Q: A histidine stands out among the leucines and threonines at a largely helical site on a mobilization protein from Desulfovibrionaceae, the target of a 70-residue minibinder.

Target sequence: MKRKDSGQSRFAARRTVRLTAAEEANLRDQAERAGLNVAEYMRRRIFGGRPITAKTDSQTIRELRRLGGLLKHHFAAVRAAGNPRSLEEMNATMSAIRQTIETLSNPS

Starting binder: MSLEELIRAVDRLERAPFRGGPEFQQEILEVIRYLVERAISTDDPEEQRILFRLIPRMVKLLARSYEASQ

Structure prediction before any mutation:
Amino acid sequence: MKRKDSGQSRFAARRTVRLTAAEEANLRDQAERAGLNVAEYMRRRIFGGRPITAKTDSQTIRELRRLGGLLKHHFAAVRAAGNPRSLEEMNATMSAIRQTIETLSNPS
Amino acid sequence: MSLEELIRAVDRLERAPFRGGPEFQQEILEVIRYLVERAISTDDPEEQRILFRLIPRMVKLLARSYEASQ
Repeated sequence: MKRKDSGQSRFAARRTVRLTAAEEANLRDQAERAGLNVAEYMRRRIFGGRPITAKTDSQTIRELRRLGGLLKHHFAAVRAAGNPRSLEEMNATMSAIRQTIETLSNPS
Repeated sequence: MSLEELIRAVDRLERAPFRGGPEFQQEILEVIRYLVERAISTDDPEEQRILFRLIPRMVKLLARSYEASQ
């Protein structure tokens, strides 16, 4: 199938990165093993999976605290109604969240 | 996500051979989010009971994944 090199019209931008000789050799070897040219290999590595995101223990701790608060707020009415089974299940869940937050806050 | 999909996701994560790394940790956290959101929105007491058994399992798996990364 011929594409009259409208391949340029697929791409609106270019960015460059400098490589050491060792990095370039490694990159070429990886692309060759994958059966791809270097540019296509780089694109697959960058866009072929989940994006890299900044993940810190503080982001995860904040999310766990938010989710724990949602559970606690939702089950306030259950506590008022005196349902002991739901209270036991909620307490066990909240204990697990608290313990995990402590683990993430105190890395060994 | 349906309850069945959530159960399958929990089973997949608990059976995964790799237990560390930020991608795995993010998957666990996302499943926890879906479980919690479902637990507070469902009207079915049996479904709610199942979800409350699943949430602690995933929260503890997340902690173990972080410990394995340290």

How do the two meet?

A: The binder's second and third helices lie against target L64, L67, L71, T93 and T100, with that histidine, H74, toward one end. All structures and binding outcomes here come from computation, and none is a measurement.

Q: Binder Q48, in the third helix, only grazes target H74. What does Q48E do?

A: Predicted binding is improved. E48 hydrogen-bonds to H74 and forms a salt bridge with target R85, although binder Y66 loses contact with target T60. The added negative charge probably suits this basic patch. This design becomes the parent sequence.

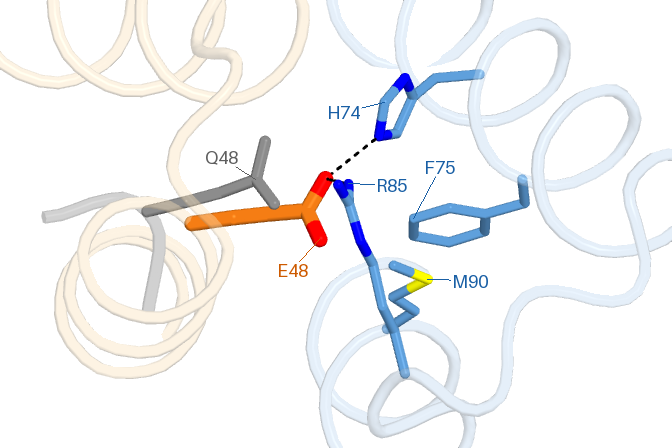
Q48E beside H74 and R85, with the old side chain gray, the new one orange and target residues blue. Only one of the repeated predictions is pictured each time, with dashes for its possible hydrogen bonds; only those that persist from model to model count as bonds in the text.

Q: Binder F52, one turn along, rests against target L71, H74 and M90. What about F52K?

A: It ranks lower than the parent sequence. K52 gives up those neighbors for target F75, and its charge is probably unwelcome in such hydrophobic surroundings.

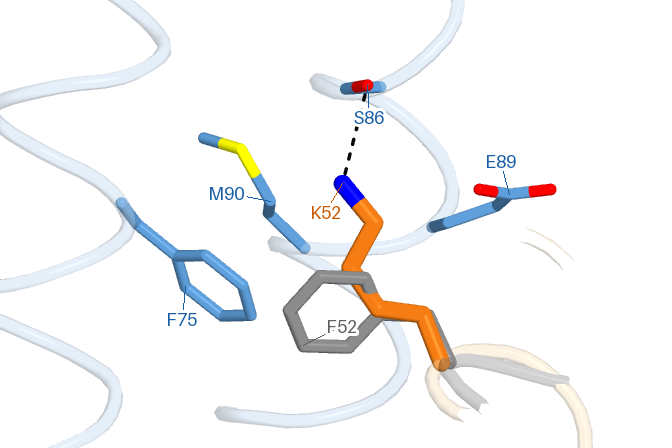
F52K near target F75, E89 and M90, with the old binder laid onto the new pose.

Q: And L29I/E67D? Second-helix L29 touches target T60, E63 and L64, while third-helix E67 touches target T103.

A: The predicted effect is negative. I29 loses T60, D67 scarcely reaches T103, and binder V59 loses its backbone hydrogen bond to target T100. Earlier branching at 29 or shorter reach at 67 could be responsible.

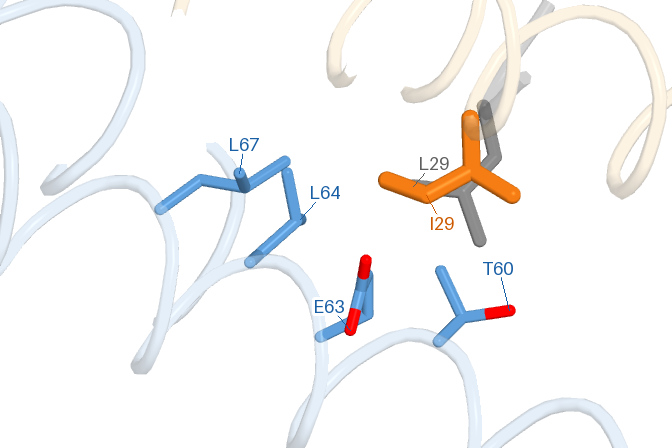
L29I among target T60, E63 and L64.

Q: Binder R33, in the second helix, lies against target L67. How does R33L fare?

A: It is predicted to bind worse. L33 still meets L67, and binder E48 picks up target S86, but binder L29 loses target L64 and binder E37 loses its salt bridge to target R66. Those neighboring losses may contribute.

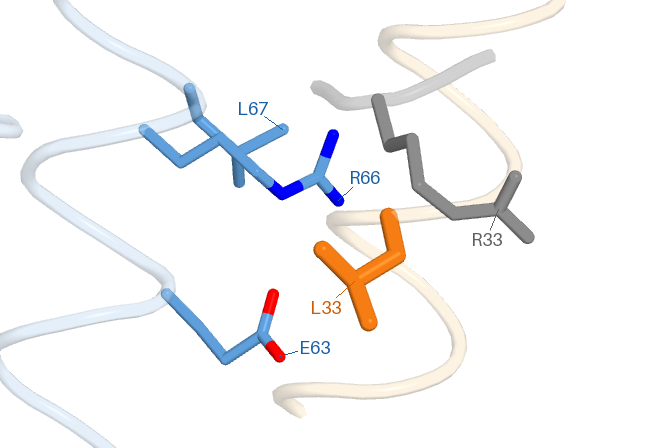
R33L near target E63, R66 and L67.

Q: What about R33W/V59T? R33 has that L67 contact, and third-helix V59 nestles against target A96, I97 and T100.

A: Predicted binding is about unchanged. W33 spreads across target R66, L67 and L70, while T59 keeps only the backbone hydrogen bond to T100, and binder E37 loses its salt bridge. Gains and losses may cancel, so neither substitution can be judged alone.

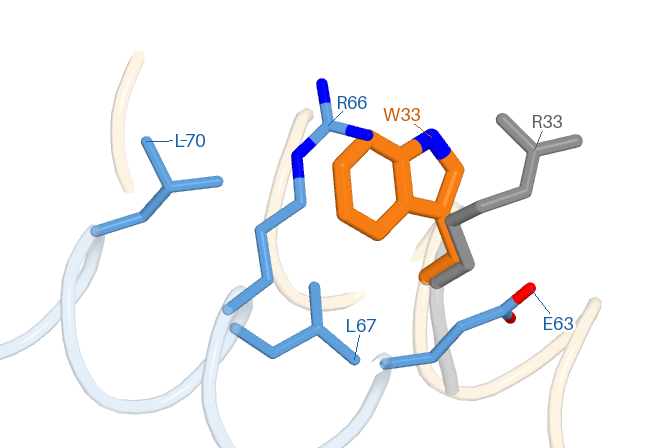
R33W beside target R66, L67 and L70.

Q: Suppose R33M replaces the arginine lying on target L67.

A: That design ranks lower. M33 touches L67 too, so the contacts leave the drop unexplained.

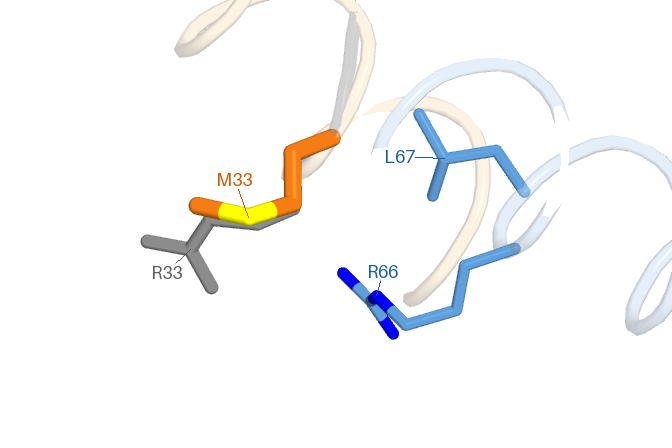
R33M near target R66 and L67, with the old binder laid onto the new pose.

Q: What happens with L29W, where the leucine meets target T60, E63 and L64?

A: Predicted binding is greatly reduced. W29 trades T60 for target K55. Despite new contacts near target R85, binder R33 leaves target L67, the E37 salt bridge breaks, and binder V59 loses its hydrogen bond. The bulky ring probably shifts how the binder sits.

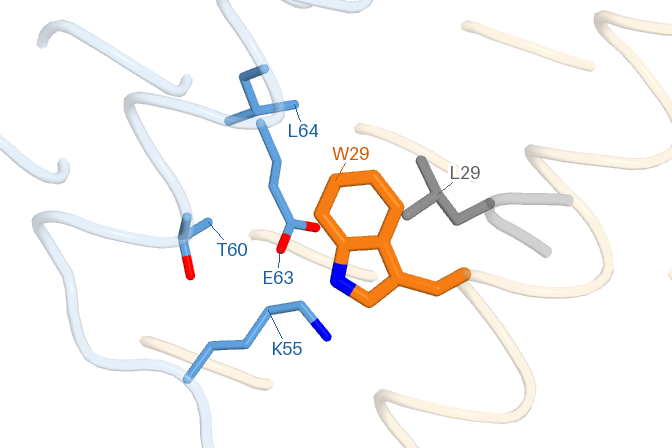
L29W among target K55, T60, E63 and L64.

Q: Binder L62, in the third helix, leans on target L64. What does L62G do?

A: The design ranks far lower, even with a new salt bridge from binder R33 to target E63. G62 makes no lasting contact. Glycine removes the hydrophobic packing and may also loosen the helix.

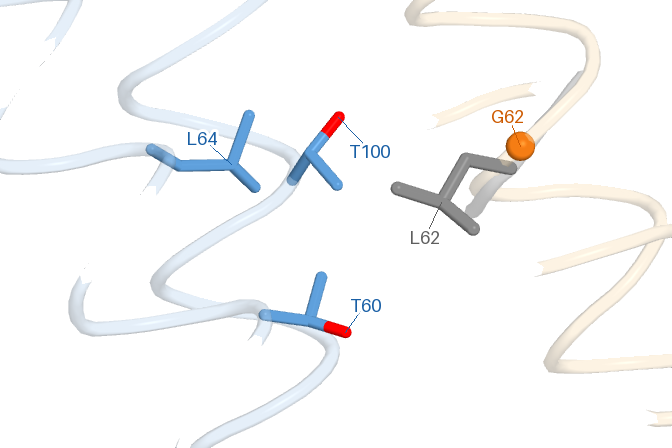
L62G near target T60, L64 and T100.

Q: Second-helix I40 touches target L70 and H74, and third-helix I55 touches target T93. How about I40E/I55Q?

A: It is predicted to bind far worse. The binder cannot be placed with confidence, so new contacts are unknown. Polar groups probably suit this leucine-rich face poorly, though either substitution could be the cause.

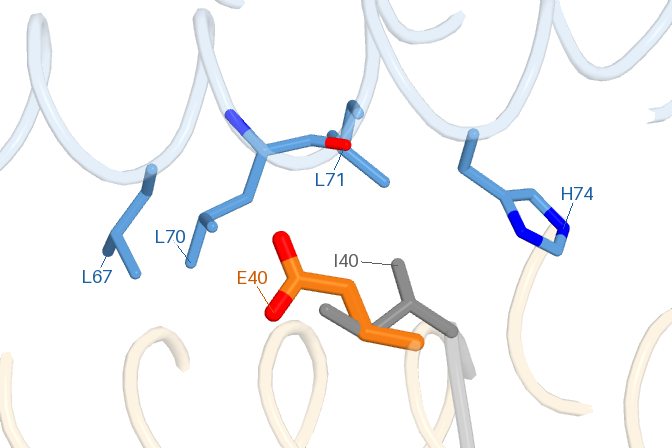
I40E near target L70, L71 and H74, with the variant laid onto the earlier design's pose.

Q: And R33Q, at the position resting on target L67?

A: It ranks about level, so the parent sequence stays. Q33 keeps the L67 contact. Given the leucine and methionine results, a polar group may help here, while positive charge seems dispensable.

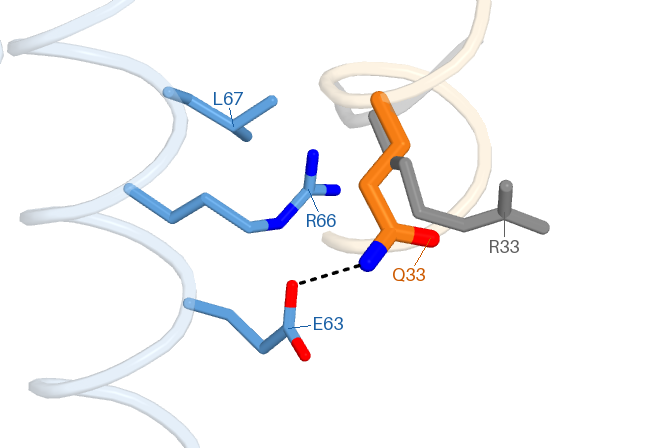
R33Q near target E63, R66 and L67.

Q: What about E37F/I55H? Second-helix E37 pairs with target R66, and I55 sits against target T93.

A: The predicted effect is strongly negative, and no reliable binding arrangement emerges. Phenylalanine cannot form the salt bridge, and histidine puts a polar ring where an aliphatic side chain packed. Their separate effects are unknown.

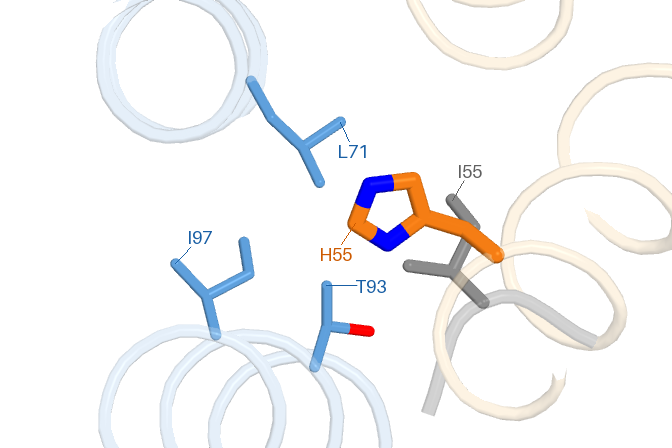
I55H with target L71, T93 and I97.

Q: Binder V59 fits against target A96, I97 and T100. What comes of V59K?

A: Predicted binding is sharply reduced, and the binder's position becomes uncertain. A long, charged side chain probably has no room where the helices approach so closely.

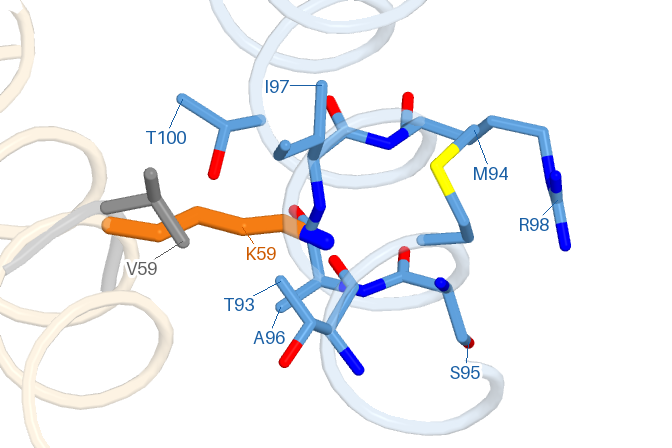
V59K near target A96, I97 and T100, with the variant laid onto the earlier design's pose.

Q: Binder E37 pairs with target R66, and binder E48 with target H74 and R85. What does E37K/E48Q do?

A: It ranks lower. K37 puts positive charge beside R66, while Q48 keeps the H74 hydrogen bond but loses the R85 salt bridge. Binder R33 pairing with target E63 apparently cannot compensate. The first design already favored glutamate at 48, so the cost of K37 itself is unclear.

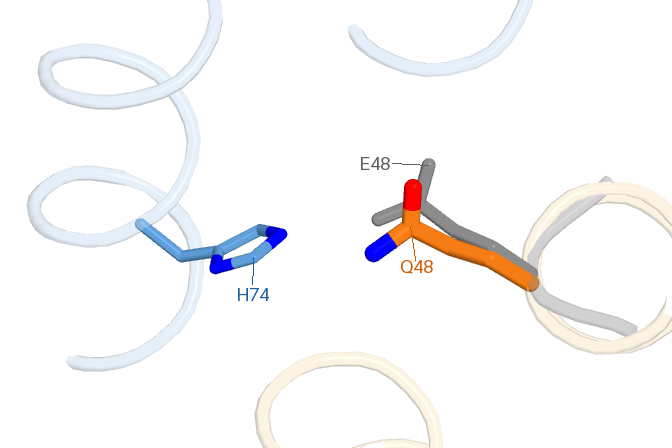
E48Q beside target H74, with the old binder laid onto the new pose.

Q: Binder E67 touches target T103. How does E67Q compare?

A: The predicted effect is roughly neutral, and it is not kept. Q67 holds the same contact, suggesting that charge matters little here.

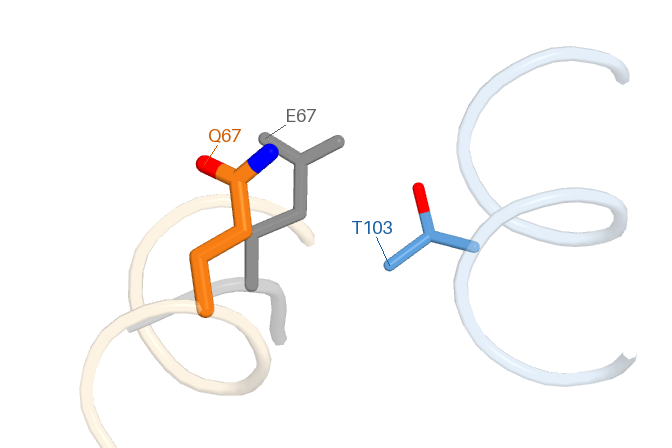
E67Q beside target T103.

Q: What about F52M/V59A? F52 contacts target L71, H74 and M90, and V59 contacts target A96, I97 and T100.

A: It is predicted to bind far better and becomes the parent sequence. M52 packs against target L71 and F75 and makes a backbone hydrogen bond to target T93. A59 keeps A96 and the backbone hydrogen bond to T100, and binder I55 now reaches I97. A flexible side chain and a smaller one may let the helix settle more snugly, but the credit belongs to the pair.

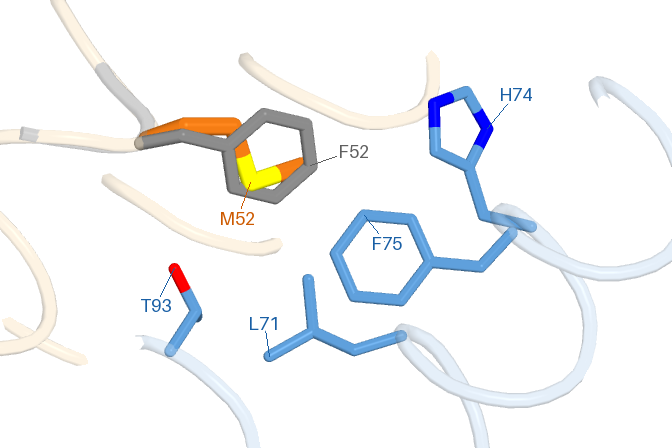
F52M near target L71, F75 and T93, with the old binder laid onto the new pose.

Q: Binder R12, in the first helix, has no persistent target contact. What does R12A do?

A: Predicted binding is essentially unchanged, and the substitution is not kept. A12 also stays clear of the target, which likely explains the result. Binder R33 gains a salt bridge to target E63 but also nears the like-charged target R66.

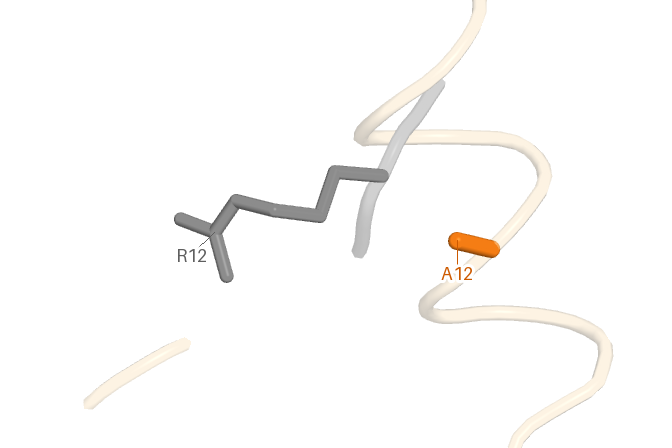
R12A, with no target residue close enough to be drawn.

Q: Which design is best overall?

A: Q48E/F52M/V59A, which ranks far higher than the start and has a confidently predicted interface.

Final binder: MSLEELIRAVDRLERAPFRGGPEFQQEILEVIRYLVERAISTDDPEEERILMRLIPRMAKLLARSYEASQ

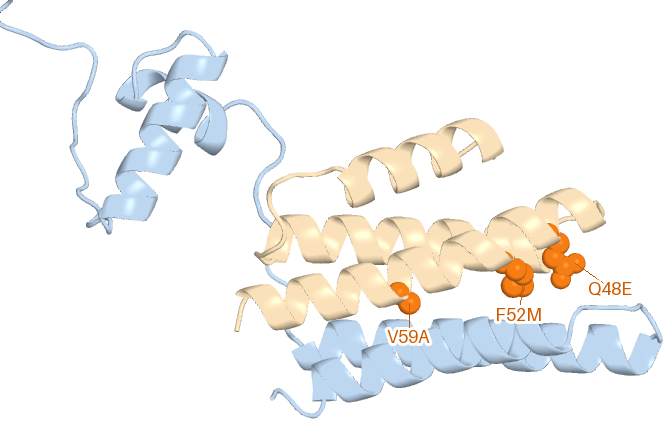
The whole final complex, with the target pale blue, the binder pale orange and side chains differing from the start as orange spheres.

Q: What does this target want from a binder?

A: The predictions favor a hydrophobic core of contacts: binder L29 and L62 on target L64, binder V36 and I40 along target L67, L70 and L71, and binder I55 against target T93 and I97. They favor methionine at 52, facing target L71 and F75, together with alanine at 59, facing target A96.

At the edges, they favor glutamate at 48 for target H74 and R85, and less certainly at 37 for target R66. Glutamine serves about as well as the original residue at 33 or 67.

They argue against lysine at 52 or 59, tryptophan at 29, glycine at 62, and leucine or methionine at 33. Polar replacements at 40 and 55 also look risky, though these appear only in paired substitutions.